# A nanobody against the ribonuclease P protein

The starting design is a 117-residue nanobody, and the model finds no settled way for it to sit on its target, the ribonuclease P protein component from Flavobacteriales. Every structure and binding effect here is a computer prediction, not a measurement.

Target: MSDNCFPKEEKLISRKQIRYLFSEGKRFYKHPINIIYCNSEVKLERGVQILIGASKKRFKKAYQRNKIKRLLREAYRLERKKFHEKSPPLYIGFLYANNKIESLDFLRIVIKEALNIISQEIKS

Starting nanobody: EVQLVESGGGLVQTGGSLRLSCTASGSISNFLFIGWYRQVPGTQYELVAGINFFDLIVYEDSVKGRFTISRDNAKNTLYLQMNSLKPEDTGMYYCAGLLEGESDLSWGQGTQVTVSS

Here is the predicted structure of the unmutated complex.
């Protein structure tokens, strides 16, 4: 699965947007992923933009970091459909916090649970 | 449990400088975000400067160009160099961050900065 399968519109790539996410975002942890999320600062924007990260401290080789990032993107892509149908504009960061690269199936479960938590929090 | 301990606060004249230090009991590189917050009595805490997981640095607009945040991972220490201080910079300064695997920010006890006119 390559980055070409992940739509440009769903990537959170602006330094301004990333700063906003870290300063204003709500946070929780679902092992092995730290999740940060907030409403998008662009008032009329529709959809969800995500940021995926892997620690240089935990993964010293770039290919390792790229592998976990690819797995997380794929897990999100596979689980996002129902979430996107009901979601307001959001920024979400998925920040991997484990030394071990988990399987796609495991990460899908974690991502699904994280999206459910976010859905409940934004409805209240 | 990671503890954050601030030092370097004090009384300084307008235009002066202070350097705040924040030492962590554990590895500072395990923070997804770590920064300096300040509070003027009767107000909410505001982020003054921070370093995130991607080494991106953010500053509050009013301190940009005057304050410099840095960290030394080997010493587990976060710094805030504060130059050209103004009376408006007076407040309690806290080191705080989101530790990897946690849901809430970890906070230090704070260090007072007072800028006299």
């Amino acid at each position: 699965m390559s980055d070409n399968c992940f739509p440009k519109e769903e990537k959170l790539i602006s330094r301004k947007q990333i700063r906003y996410l870290f300063s204003e975002g709500k946070r929780f942890y679902k092992h092995p992923i730290n999740i940060i999320y907030c409403n998008s600062e662009v008032k009329l924007e529709r959809g969800v933009q995500i940021l995926i990260g892997a620690s240089k401290k935990r993964f010293k080789k770039a290919y390792q970091r790229n592998k976990i990032k690819r797995l997380l993107r794929e897990a999100y892509r596979l689980e996002r459909k129902k979430f996107h149908e009901k979601s307001p504009p959001l920024y979400i960061g998925f920040l991997y916090a484990n030394n071990k690269i988990e399987s796609l199936d495991f990460l899908r479960i974690v991502i699904k649970e994280a999206l459910n938590i976010i859905s409940q929090e934004i409805k209240s | 449990e990671v503890q954050l301990v601030e030092s370097g606060g004090g009384l300084v004249q307008t235009g002066g400088s202070l350097r705040l230090s924040c030492t962590a009991s554990g590895s500072i590189s395990n923070f997804l975000f770590i920064g300096w917050y300040r509070q003027v009595p009767g107000t909410q805490y505001e982020l003054v400067a921070g370093i995130n997981f991607f080494d991106l640095i953010v500053y509050e607009d009013s301190v940009k160009g005057r304050f410099t945040i840095s960290r030394d991972n080997a010493k587990n220490t976060l710094y805030l160099q504060m130059n050209s201080l103004k009376p408006e910079d007076t407040g309690m300064y806290y080191c705080a961050g989101l530790l990897e695997g946690e849901s809430d920010l970890s906070w230090g006890q704070g260090t007072q900065v007072t800028v006299s006119s």

Residues are numbered sequentially along each chain, not by an antibody scheme. All substitutions are in the nanobody, whose binding loops are CDR1, CDR2 and CDR3.

## The CDR1 and CDR2 surface

Trial 1 makes N30H in CDR1, where Asn30 has no contacts that can be trusted. The substitution is predicted to improve binding greatly and gives the current lead. The nanobody now docks with His30 against target Lys57. A ring can shelter lysine's hydrocarbon stem, though that hardly explains so large an effect.

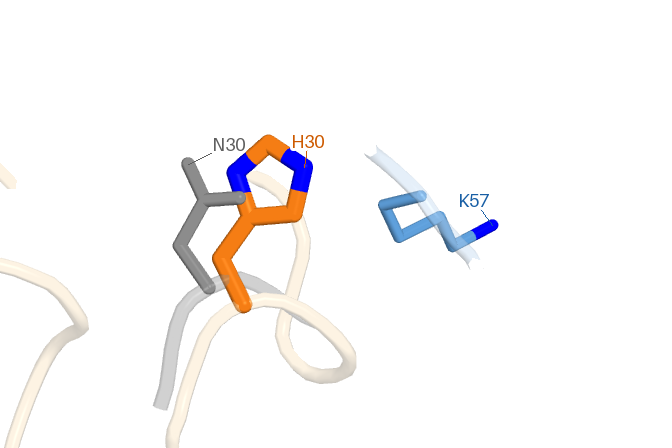
N30H beside target Lys57, with the old side chain gray, the new one orange and target residues blue. Each close-up shows one of several predicted models, with close polar atoms joined by dashes; the description keeps to bonds found in a majority of the models.

Trial 2 combines S29N, F53Y, L56K and E100D. Ser29 touches target Lys57, Phe53 lies on target Phe22, Gly53 to Ser55 and Leu95, Leu56 meets target Arg15 and Ile18, and Glu100 forms a salt bridge with target Arg58. By the model, the variant is far less likely to bind. It has no reliable placement. Lysine near an arginine is one suspect among four.

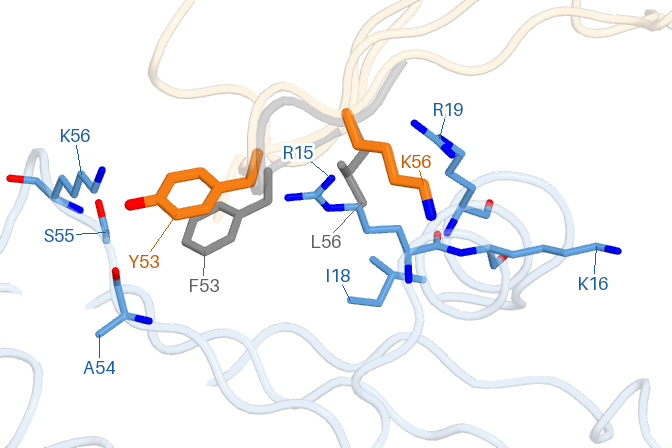
F53Y and L56K overlaid on the earlier pose, near target Arg15, Ile18 and Ser55.

Trial 3 tests L32Y alone, replacing a CDR1 leucine that rests on target Asn34 and Leu95. Binding is predicted to be severely impaired, and the docking becomes uncertain. Tyrosine may be too long here, or its hydroxyl may be buried without a partner.

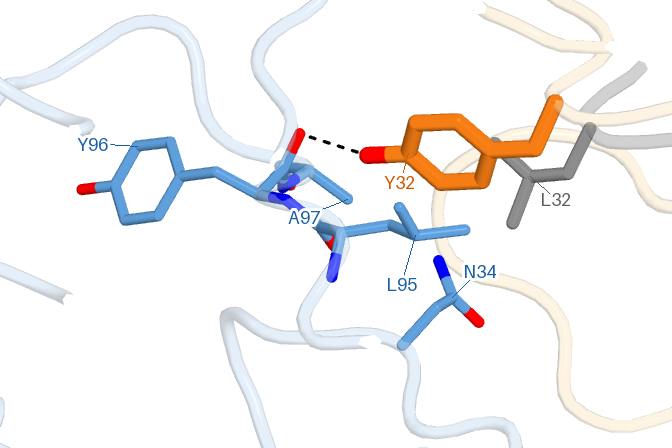
L32Y with target Asn34, Leu95, Tyr96 and Ala97.

Trial 4 brings S27Y, L32E, N52F and F54L. Ser27 has no lasting contact, and Leu32 sits as before. In CDR2, Asn52 touches target Phe22, while Phe54 covers target Phe22, Leu51, Gly53 and Leu95. The model makes binding much less likely and offers no dependable complex. A carboxylate against target Leu95 could be costly, but it is not tested separately.

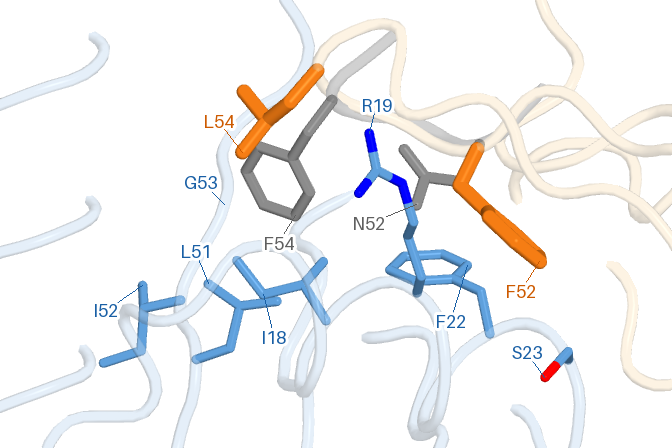
F54L and N52F overlaid on the earlier pose, near target Phe22, Leu51 and Gly53.

## CDR3 and the strand at target Asn34

Trial 5 joins S29P and N52S, at the contacts with target Lys57 and Phe22, to G101F and E102N. Gly101 and Glu102 both hydrogen-bond through their backbones to target Asn34. The set is predicted to impair binding heavily, leaving no settled arrangement. Either adding proline or removing glycine could distort a loop.

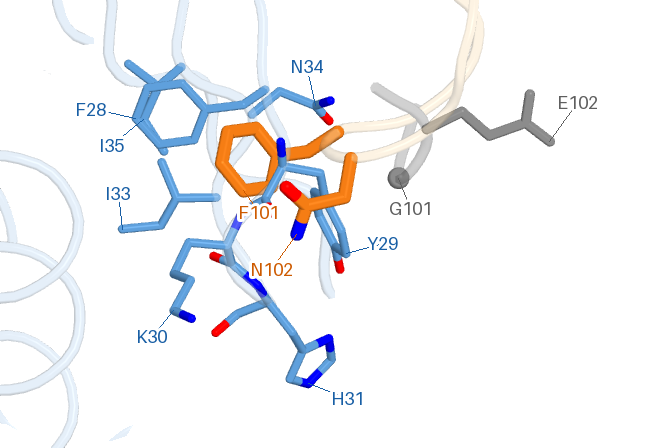
G101F and E102N overlaid on the earlier pose, near target Tyr29 and Asn34.

Trial 6 changes only that Asn34-bonded glycine, with G101Y. By the model, this nanobody is much less likely to bind, and its position is unresolved. Glycine probably allows a close approach or backbone bend that tyrosine cannot match.

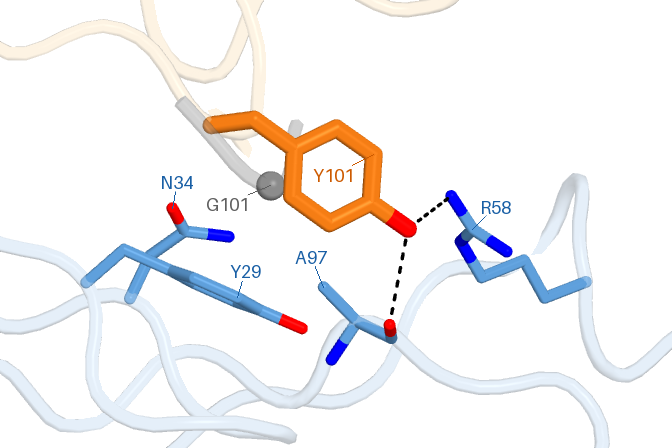
G101Y with target Tyr29, Asn34 and Arg58.

Trial 7 applies S29T, N52Q, F54V and G101R, altering the contacts with target Lys57, the Phe22 patch and Asn34. Predicted binding falls steeply, again without a credible docking. The glycine's loss may be enough, though the other substitutions could contribute.

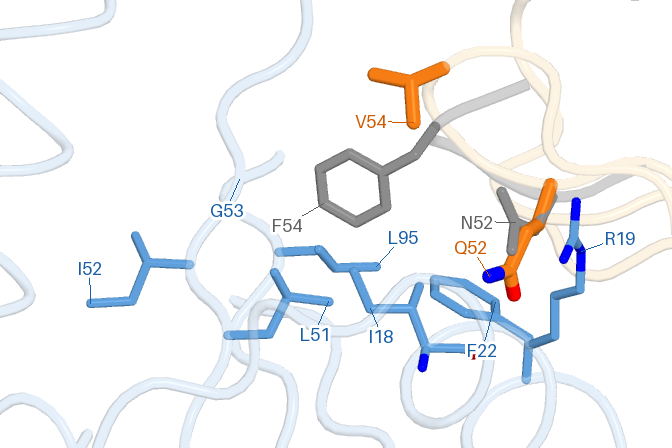
F54V and N52Q overlaid on the earlier pose, near target Phe22, Leu51 and Leu95.

Trial 8, E100S, replaces the glutamate paired with target Arg58. It is predicted to impair binding, and the current lead stands. Ser100 only grazes target Asn34, Arg58 and Ala97. Short and neutral, it cannot keep the salt bridge, which likely explains the loss.

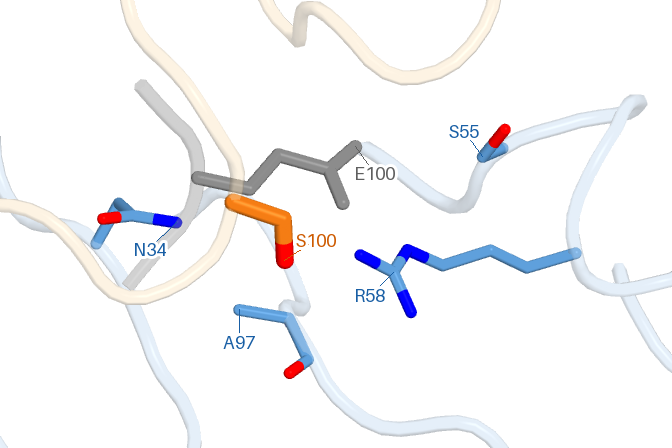
E100S with target Asn34, Arg58 and Ala97.

## Around target Phe22 and Leu95

Trial 9 pairs L32F, at the contact with target Asn34 and Leu95, with N52I, at target Phe22. The pair is predicted to improve binding greatly and becomes the current lead. Phe32 extends the old contacts to target Tyr96 and Ala97, while Ile52 offers target Phe22 a nonpolar partner. In the framework, Tyr37 gains a hydrogen bond to target Phe22's backbone, and Leu47 packs on that residue and bonds through its backbone to target Arg19. The binder's Phe53 leaves target Phe22, Ala54 and Ser55. Better hydrophobic packing is plausible, but neither substitution can claim it alone. The contrast with Tyr32 points to that residue's hydroxyl as a liability.

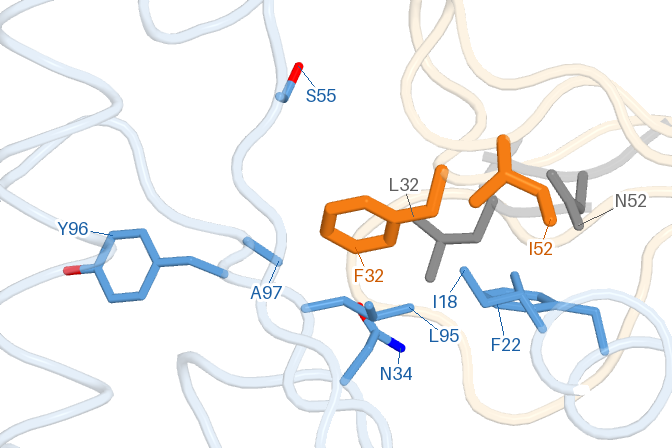
L32F and N52I with target Phe22, Asn34, Leu95 and Tyr96.

Trial 10 makes I57D in CDR2, where Ile57 hydrogen-bonds through its backbone to target Arg15. Predicted binding is essentially unchanged, and the current lead stays. Asp57 keeps the bond, which presumably depends little on the side chain.

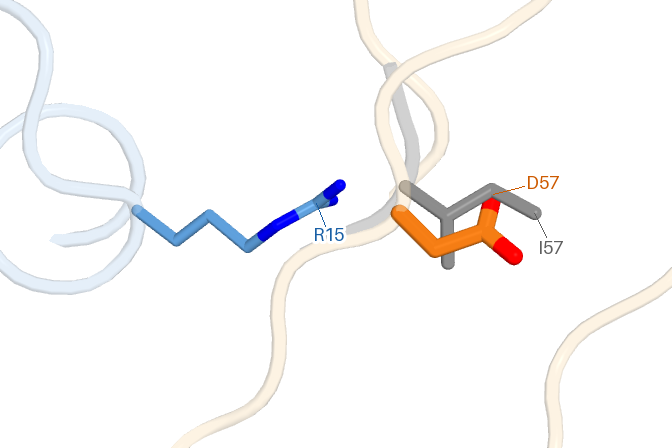
I57D beside target Arg15.

Trial 11 combines F32W, I52T, F53V and S103D. Phe32 and Ile52 sit as just described, Phe53 covers target Leu51, Gly53 and Leu95, and Ser103 bonds to target Tyr29's backbone. The variant is far less likely to bind, by the model. Trp32 spreads further and hydrogen-bonds to target Asn34, and Thr52 and Asp103 retain the old contacts, but Val53 loses hold of the target. Although the binder's Phe54 moves onto target Leu51 and Gly53, losing the ring at 53 may outweigh these gains.

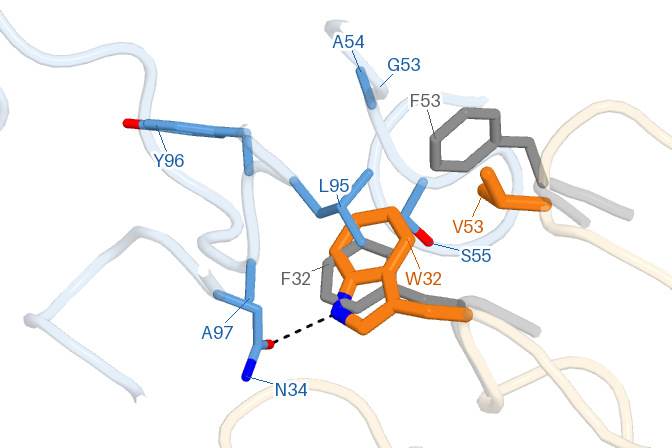
F32W and F53V with target Asn34, Gly53 and Leu95.

## The rim at target Arg27 and Arg58

Trial 12 makes D55A, L98E, G101S and L105V. Asp55 pairs with target Lys56, Leu98 touches target Arg27 and Asn34, Gly101 bonds to target Asn34, and Leu105 lies on target Arg27. Together they are predicted to impair binding sharply. No convincing complex remains, so the lost salt bridge, lost glycine and altered packing cannot be disentangled.

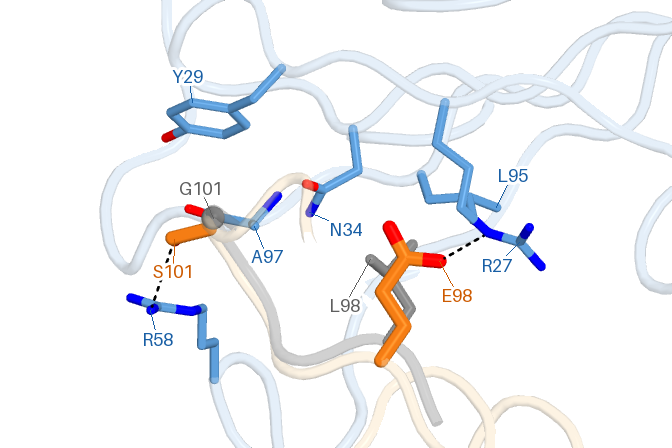
L98E and G101S with target Arg27, Asn34 and Arg58.

Trial 13 introduces H30S, F54G, E102Q and L105Y. His30 touches target Lys57, Phe54 now rests on target Lys56, Glu102 bonds to target Asn34, and Leu105 meets target Arg27. The model rates this variant more likely to bind, and it becomes the current lead. Tyr105 stays on target Arg27 and adds a hydrogen bond to target Phe22's backbone, Gln102 keeps its backbone bond, and the binder's Asp104 gains a salt bridge to target Arg27. Those additions may outweigh the losses: Ser30 scarcely reaches target Lys57, Gly54 has no stable contact, and Leu98 and Ser103 release target Arg27 and Tyr29, respectively. His30 appears dispensable in this setting.

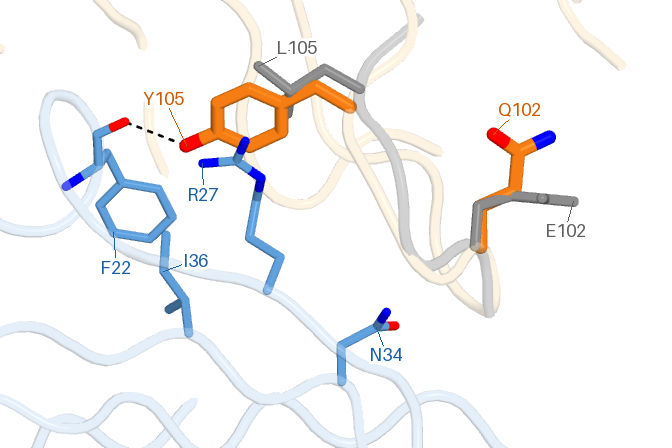
L105Y and E102Q with target Phe22, Arg27 and Asn34.

Trial 14 tests G101R alone, at the backbone bond to target Asn34. A large loss of binding is predicted. Arg101 packs on target Tyr29 and hydrogen-bonds to target Asn98 and the backbone of Ala97, but brings positive charge close to target Arg58. The binder loses its Asn34 bonds from 101 and 102, and Asp104's salt bridge. Since neutral tyrosine also fares badly, bulk or backbone strain is probably the shared problem, with repulsion adding to it.

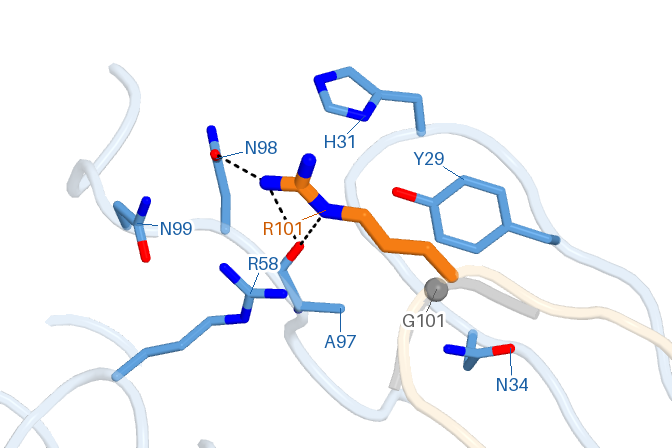
G101R with target Tyr29, Asn34, Arg58 and Asn98.

## The aromatic cluster and its neighbors

Trial 15 makes F32V, F33V, I52W and F53W. Phe32 spans target Asn34, Ser55 and Leu95 to Ala97, while Phe33 and Ile52 share target Phe22. Phe53 covers target Leu51, Gly53 and Leu95 and bonds through its backbone to target Lys56. Binding is far less likely by the model, which cannot place the variant with confidence. Shrinking two side chains and enlarging two may create both gaps and clashes.

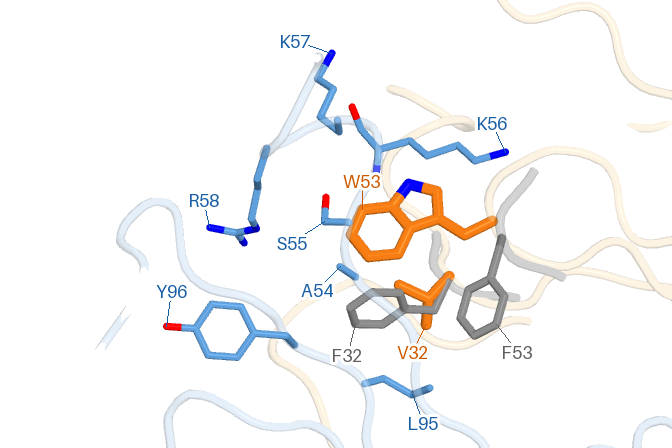
F53W and F32V overlaid on the earlier pose, near target Ser55, Lys56 and Leu95.

Trial 16 couples S29W, where serine just brushes target Lys57, with F32L, at that broad contact around target Leu95. The prediction is about level, so neither is carried forward. Trp29 lies on target Lys56 and Lys57, Leu32 reaches only target Asn34 and Leu95, and Glu100 loses a hydrogen bond to target Ser55. Gains and losses may cancel, or leucine may simply suffice.

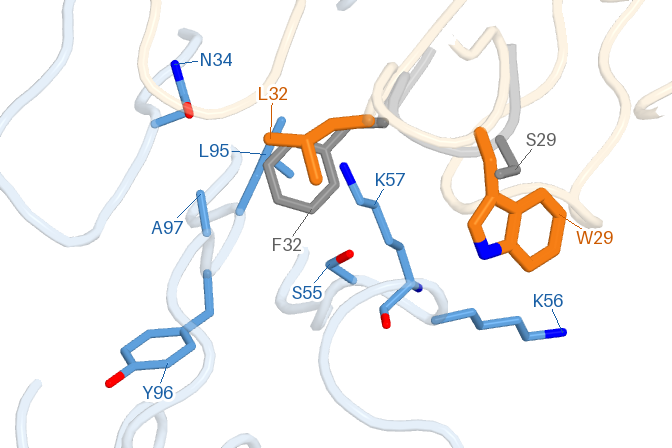
F32L and S29W with target Asn34, Lys56, Lys57 and Leu95.

Trial 17 combines F32W, E100H, G101S and Y105D. Besides Phe32's patch, these affect Glu100's links to target Ser55 and Arg58, Gly101's to target Asn34, and Tyr105's to target Phe22 and Arg27. The combination is predicted to impair binding. Trp32 shifts toward target Gly53 and Ala54, His100 keeps the Ser55 bond but has only a backbone bond to Arg58, and Asp105 takes over the Arg27 salt bridge from Asp104. With Ser101, both backbone bonds to target Asn34 disappear. Losing these and the Arg58 salt bridge probably costs more than the new contacts return.

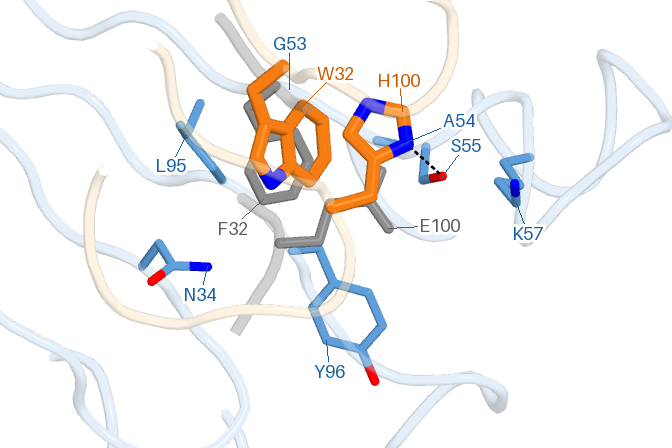
F32W and E100H with target Gly53, Ser55, Lys57 and Leu95.

## What the target wants

The best design comes from trial 13 and carries N30S, L32F, N52I, F54G, E102Q and L105Y. It has a confidently modelled interface and is predicted to bind far better than the start.

Best design: EVQLVESGGGLVQTGGSLRLSCTASGSISSFFFIGWYRQVPGTQYELVAGIIFGDLIVYEDSVKGRFTISRDNAKNTLYLQMNSLKPEDTGMYYCAGLLEGQSDYSWGQGTQVTVSS

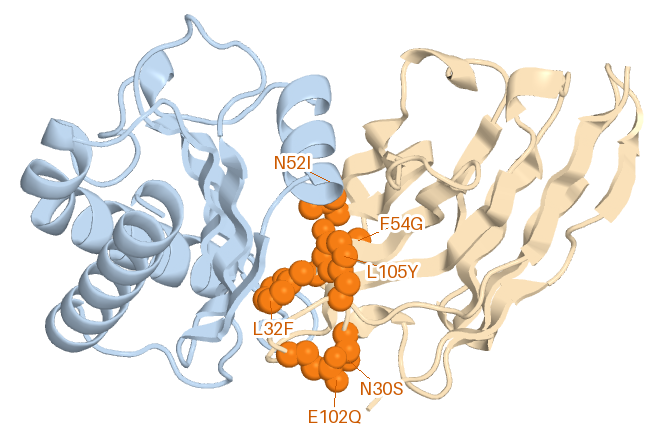
The whole complex, with the target pale blue, the nanobody pale orange and side chains differing from the start as orange spheres.

The predictions favor a nonpolar center: binder Phe32 (or perhaps leucine) and Phe53 around target Leu95, with Phe33, Ile52 and framework Leu47 around target Phe22. Binder Tyr37 and Tyr105 supply hydrogen bonds to that phenylalanine's backbone.

At the positively charged rim, they favor acidic partners: binder Glu100 for target Arg58 and, on less direct evidence, Asp55 for target Lys56 and Asp104 for target Arg27. Binder Gly101 is best kept, preserving the backbone bonds to target Asn34, while positions 30, 54 and 57 appear to allow more freedom.

The predictions argue against tyrosine at 32, a short neutral residue at 100 and bulky side chains at 101. Tryptophan at 32 and replacements for Phe53 also look unpromising, although they appear only alongside other substitutions.